Mutations in a minibinder against an S1 motif domain-containing protein

The binder covers a surface of strands and loops on an S1 motif domain-containing protein from unclassified Bacteroidota. Aliphatic side chains and tyrosines offer nonpolar packing there, while lysines and asparagines offer polar partners.

Target sequence: MEIEEGSEYFFTVEKIINLAGTEYFVLLAEFDKKYLIPSINYIEYKIKTGDKIKCKVDKINCNGKVFLEPDCPIYSVGDNDVFTLQEKEERITHKTYNECMVIKAVSNKTNRGIVLITEKLQQCLQGEKWLCEIQKIKKGEMYLKPISKV

Starting minibinder, 74 residues: NEEEVILSLKELEEEVKGGESIEIVLQKFVQIIIDVDSDEEIERILRLFLSLMSKPLGISPQDVLSEFVDFPDD

Folding the sequences together gives this model.
Amino acid sequence: MEIEEGSEYFFTVEKIINLAGTEYFVLLAEFDKKYLIPSINYIEYKIKTGDKIKCKVDKINCNGKVFLEPDCPIYSVGDNDVFTLQEKEERITHKTYNECMVIKAVSNKTNRGIVLITEKLQQCLQGEKWLCEIQKIKKGEMYLKPISKV
Amino acid sequence: NEEEVILSLKELEEEVKGGESIEIVLQKFVQIIIDVDSDEEIERILRLFLSLMSKPLGISPQDVLSEFVDFPDD
């Protein structure tokens, strides 16, 4: 297998299939291998059959499963924009089963912003607007670093 | 080729019964359906696969499929 973690490759969206009510993209690599990714995470990307998209190989696990992250057409890591804070949400990490709190956030371009709660942000209120930097994009979610209240 | 698909699915069932990782079996299942052109045939193959897996494993169809899209945490 020639595919590498951290590398980017181009894929053609060959078709869209429905498996038990969940929609998946079938991605055809230039090296003639095919992969599935769930389409629900990427509704805002407006990906359609026939598109050629760049995906990063986020991980190849010990069983050889390849995890792909499509390049985001909305933001790049390092971009700044204003986000309006929404409700808080508990998330449980799979690695340690620790609870963590996140704040959902929206901008003019996406409804899928996420702010991890830190000491600085414990005083943040729903409805506040913050200038944020995109720190990472995972599963179609924009992970945000708040810079300053607007 | 329906007969080849059915034989392949039964091989996957035997692999699970023999203790193979469900994630590995699901990766193999994906390779069976990924080249099928008909949505109706995909649905039929999926239903057969889930029937074979659910009964011997006692796992709901949704639980079996959740392994396809699991992203690792940082």

Helix 2 of the binder supplies most of the starting contacts. Its E23, I24 and Q27 meet the target around N61, N63 and K65, and its V30, I33, I34 and D35 lie against the strands. Helix 3 rests on target I17, L19 and A20, and helix 4 reaches target A20, K65 and K139.

All structures, and all verdicts on whether binding improves, weakens or holds, come from computation rather than experiment. Each trial makes one binder mutation in the reference, the best design up to that point.

Trial 1 makes I34A in helix 2. The isoleucine sits against target V26, K34, Y35 and L36, and its backbone hydrogen-bonds to target K15. The mutation is predicted to be very harmful, and the starting design remains the reference. No reliable bound arrangement emerges, plausibly because a methyl group cannot fill the space between those target residues.

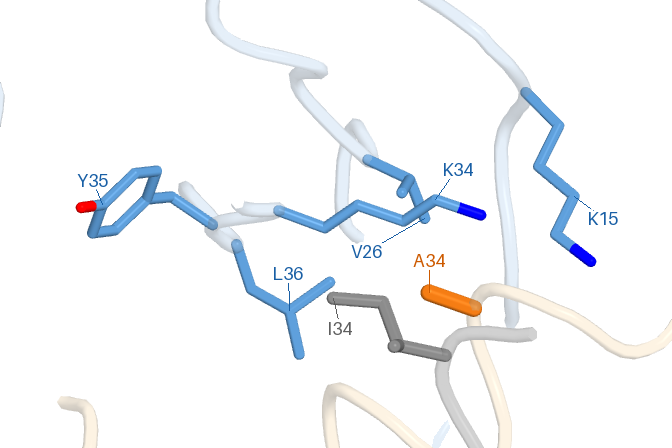
Binder mutation I34A, with the old side chain in gray, the new one in orange, and target K15, V26, K34, Y35 and L36 in blue. These views use one predicted model apiece and draw its polar contacts as dashes; the text goes by what most predictions agree on, which may be fewer bonds.

Trial 2 introduces E43P in helix 3, where the glutamate has no lasting contact with the target. The change is predicted to be severely harmful and is dropped. The binder can no longer be placed with confidence. Proline lacks the amide hydrogen that helical hydrogen bonding requires, so it may distort the helix that presents binder I42 and L46.

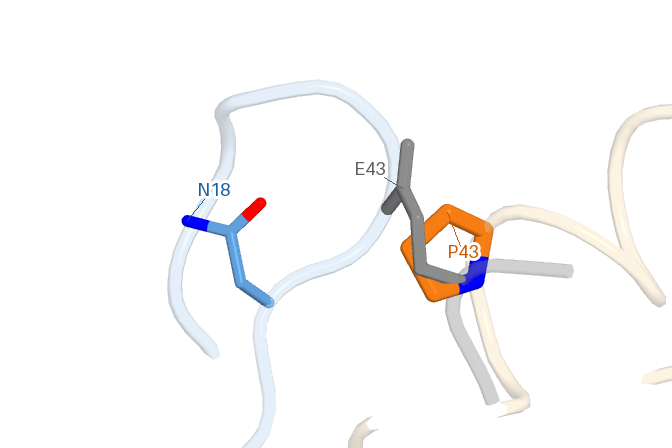
Binder mutation E43P, shown with target N18.

Trial 3 changes the C-terminal residue with D74Q. The aspartate only grazes target K136. Predicted to be harmless but no improvement, the mutation is not adopted. The glutamine finds no steady partner, and binder D35 comes near the like-charged target E14. The terminus probably contributes little in either form.

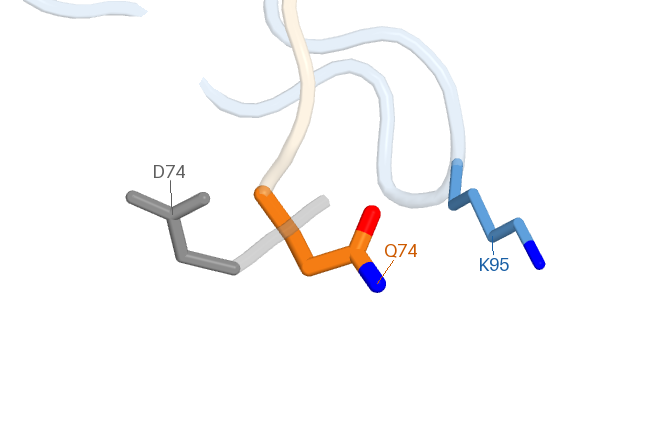
Binder mutation D74Q and target K95, with the old binder superimposed on the new pose.

Trial 4 tests I33V, at a helix 2 isoleucine that leans on target L19. This is predicted to be helpful, and V33 enters the reference. Valine keeps the L19 contact, while binder D39 gains a hydrogen bond to the backbone of target N18. The smaller side chain may let neighboring helix 3 settle more favorably against the strand.

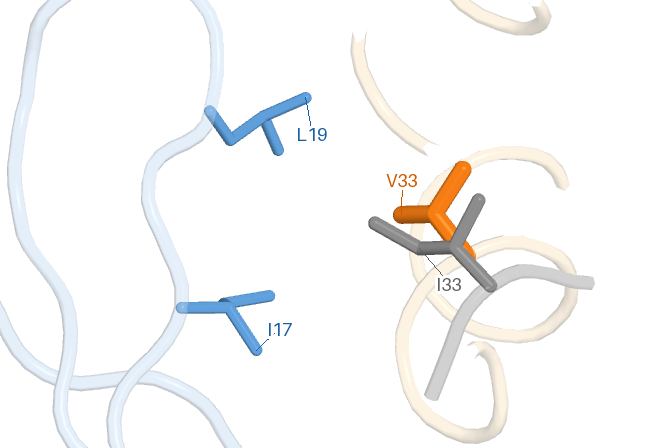
Binder mutation I33V beside target I17 and L19.

In trial 5, I24T replaces a helix 2 isoleucine that rests against target N63. The substitution is predicted to be harmful, so I24 stays. Threonine makes only marginal contact with N63, which suggests that a smaller, more polar side chain covers this target loop less well.

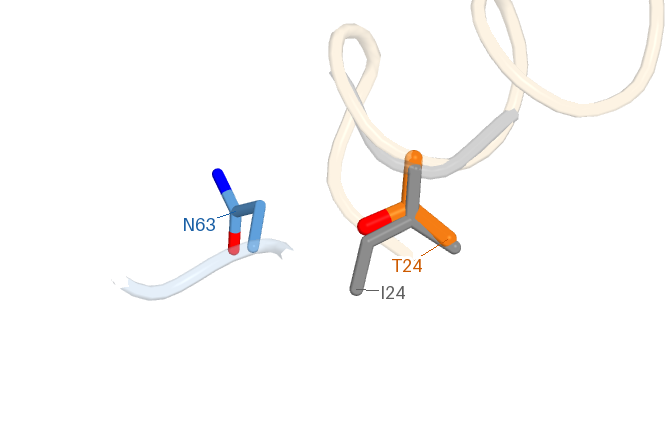
Binder mutation I24T with target N63.

Trial 6 makes Q27E in helix 2. The glutamine hydrogen-bonds to the backbone of target N63 and K65 and lies along K65. A strongly harmful effect is predicted, and the reference stands. Glutamate scarcely reaches K65, and a salt bridge from binder D70 to that lysine also disappears. Although its charge might seem to suit a lysine, glutamate cannot donate hydrogen bonds as the amide does, which probably matters to the target backbone.

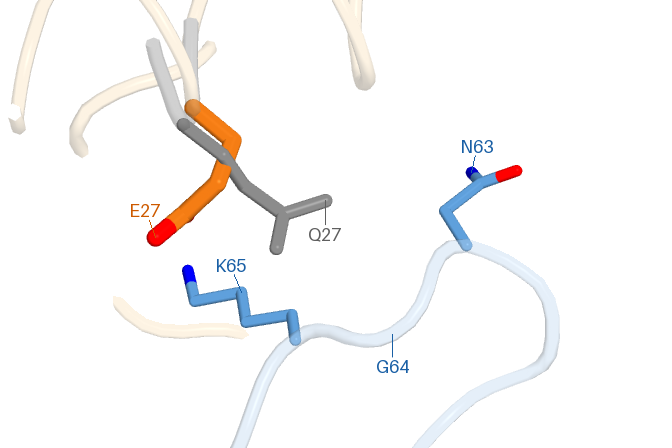
Binder mutation Q27E with target N63, G64 and K65.

Trial 7 places P72A in helix 4, where the proline contacts target H94. The mutation is predicted to be helpful and is carried forward with V33. Alanine itself only brushes target Y24 and K65. Elsewhere, binder D39 gains a hydrogen bond to target N18, and binder I42 and F68 pick up target L19 and A20, respectively. Binder L46, D70 and F71 lose their respective contacts with target L19, K65 and H94. Removing the proline may relax helix 4 and allow the interface to reseat.

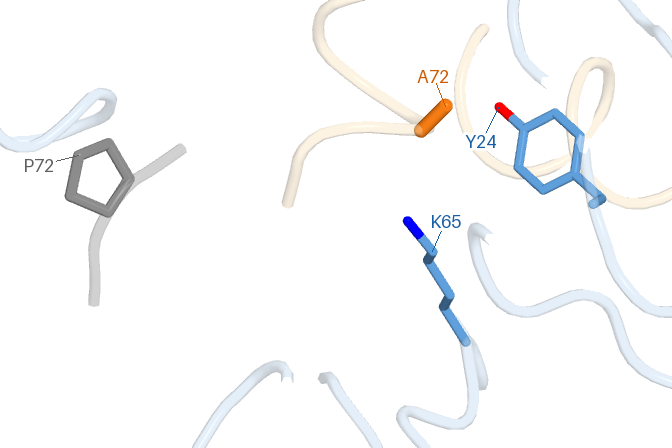
Binder mutation P72A with target Y24 and K65, the old binder overlaid on the new pose.

Trial 8 tests I34F, at the isoleucine that nestles among target V26, K34, Y35 and L36. Phenylalanine is predicted to be highly harmful and is rejected. The model yields no trustworthy complex. Taken with the alanine result, this suggests that nonpolar character is not enough and that the site selects for size and shape.

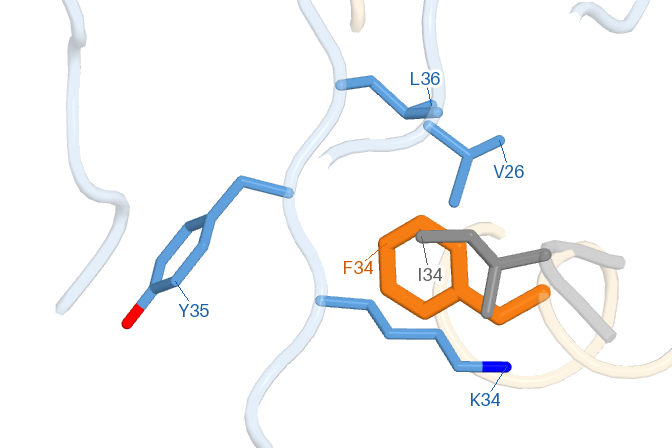
Binder mutation I34F with target V26, K34, Y35 and L36.

Trial 9 introduces L46F in helix 3, where the leucine now touches target A20. The prediction is that this is harmful, and leucine is retained. The ring contacts both target L19 and A20, binder L65 reaches A20, and the backbone of binder D74 bonds to target K139. However, binder D39 loses its hydrogen bonds and packing with target N18. The extra bulk may lever the start of helix 3 away from the strand.

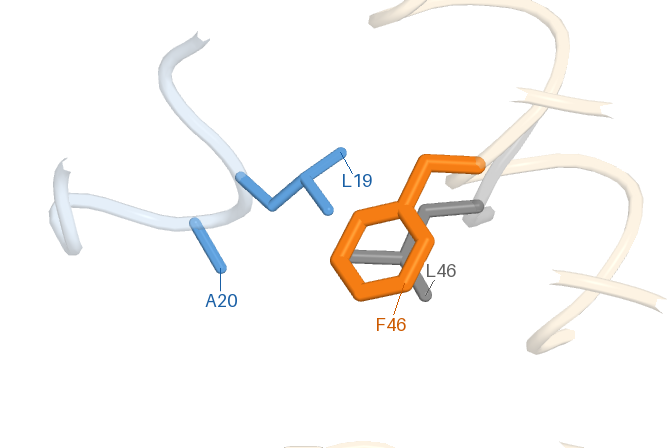
Binder mutation L46F beside target L19 and A20.

In trial 10, F71L alters a helix 4 residue that lies against target K65 and hydrogen-bonds to it through the binder backbone. Leucine is predicted to be harmful here and is not kept. The backbone bond survives, but the packing does not. Binder L46 regains target L19, while hydrogen bonds from binder D39 to target N18 and from binder D73 to target K139 are lost. The broad ring probably supports the lysine's aliphatic stem better.

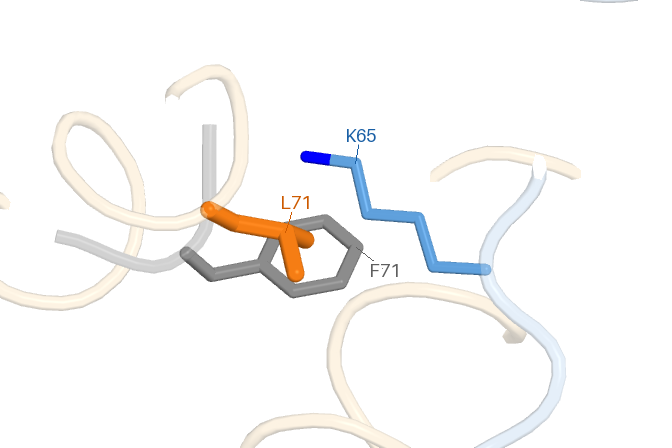
Binder mutation F71L with target K65.

Trial 11 makes I42V in helix 3, shortening a side chain that sits on target I17 and L19. It is predicted to be very harmful, leaving the reference unchanged. Valine only skims target N18 and L19. Binder D37 loses its salt bridge to target K15, and binder D39 loses packing and a hydrogen bond with N18. New contacts from binder L46 to target L19 and binder D74 to target K139 do not compensate. The extra carbon of isoleucine appears to anchor this end of the helix.

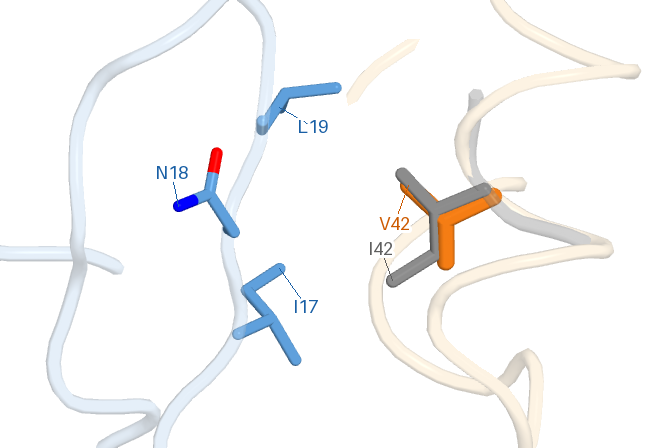
Binder mutation I42V with target I17, N18 and L19.

Trial 12 applies I34A to the reference that now carries V33 and A72. The isoleucine still contacts target K15, V26, K34, Y35 and L36. Once more the mutation is predicted to be severely harmful and is discarded. No dependable binding mode is found, so the gains elsewhere do not seem to make this side chain dispensable.

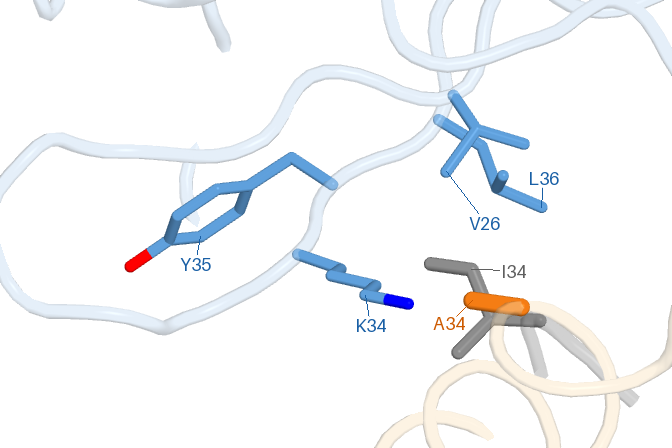
Binder mutation I34A with target V26, K34, Y35 and L36.

Trial 13 tests Q27N, which keeps the amide but removes a methylene from the residue that bonds to the backbone of target N63 and K65. The effect is predicted to be strongly harmful, and Q27 remains. Asparagine makes only glancing contact with target N63, G64 and K65. Together with Q27E, this implies that the position needs both the amide and the reach of glutamine.

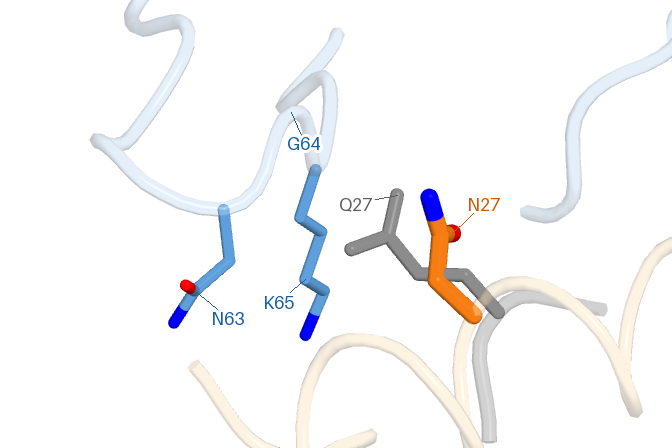
Binder mutation Q27N beside target N63, G64 and K65.

Trial 14 returns to D74Q, with the aspartate now lying against target K95 and forming a salt bridge to it. The exchange is predicted to be harmless, with essentially no net change, and the reference is kept. Glutamine settles on target F67. Binder D73 gains a hydrogen bond to target Y24 but loses its backbone bond to target K139, and binder V33 leaves target L19. These gains and losses may roughly cancel.

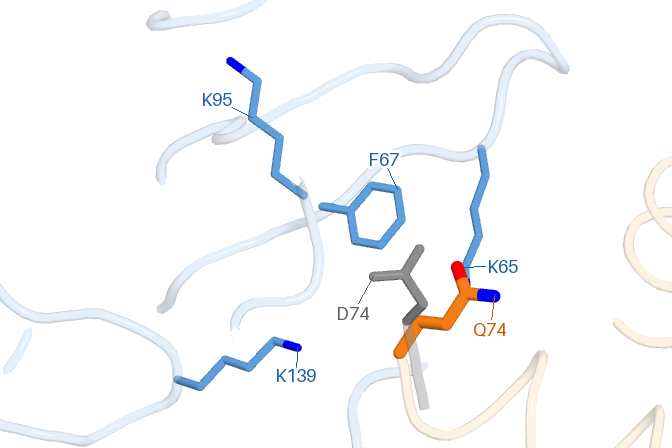
Binder mutation D74Q with target K65, F67, K95 and K139.

Trial 15 introduces I34Q, putting a polar side chain where isoleucine meets target V26, K34, Y35 and L36. A very harmful result is predicted, and the mutation is set aside. The bound position is too uncertain for contacts to be assigned. An amide is probably costly to bury against this largely nonpolar patch.

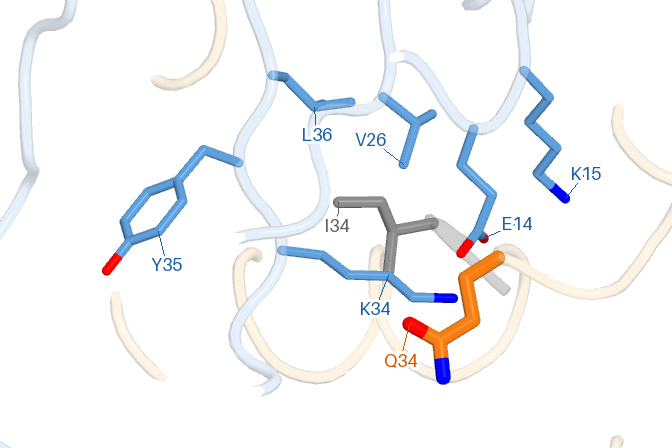
Binder mutation I34Q with target E14, K15, V26, K34, Y35 and L36.

Trial 16 makes D73N in helix 4, where the aspartate's backbone hydrogen-bonds to target K139. The mutation is predicted to be helpful and joins the reference. Asparagine preserves that bond and adds one to target Y24. Binder L46 regains target L19, although binder V33 loses it and the salt bridge from binder D37 to target K15 goes. The benefit may come from holding Y24 and K139 at once.

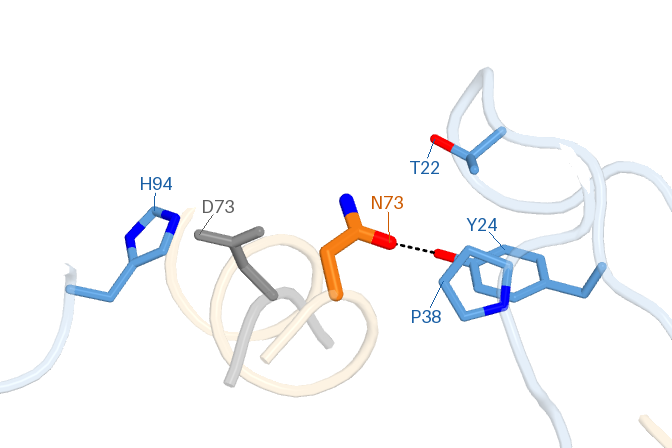
Binder mutation D73N with target T22, Y24, P38 and H94.

The best design overall combines I33V, P72A and D73N. It is predicted to bind far better than the starting design, and its interface is modelled with confidence.

Final sequence: NEEEVILSLKELEEEVKGGESIEIVLQKFVQIVIDVDSDEEIERILRLFLSLMSKPLGISPQDVLSEFVDFAND

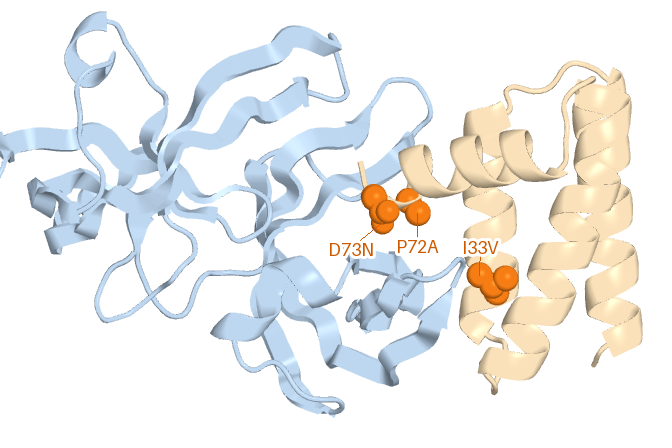
The whole final complex, with the target in pale blue, the binder in pale orange and the side chains that differ from the start as orange spheres.

Against this target, the predictions favor three main anchors on the binder. Isoleucine at position 34 fits the patch formed by target V26, K34, Y35 and L36. Isoleucine at 42 spans target I17 and L19, and glutamine at 27 reaches the backbone of target N63 and K65. In support, they favor binder I24 against target N63, binder L46 against target L19 and A20, and the ring of binder F71 along target K65. Hydrogen bonds from binder D39 to target N18 accompany several of the better designs, although no trial isolates their contribution.

The predictions also prefer the smaller valine at binder position 33, alanine over proline at 72, and a neutral amide at 73 facing target Y24, while position 74 accepts either aspartate or glutamine. They argue against a small, aromatic or polar residue at 34, an acidic or shorter one at 27, smaller side chains at 24, 42 or 71, an aromatic ring at 46, and proline at 43 within helix 3.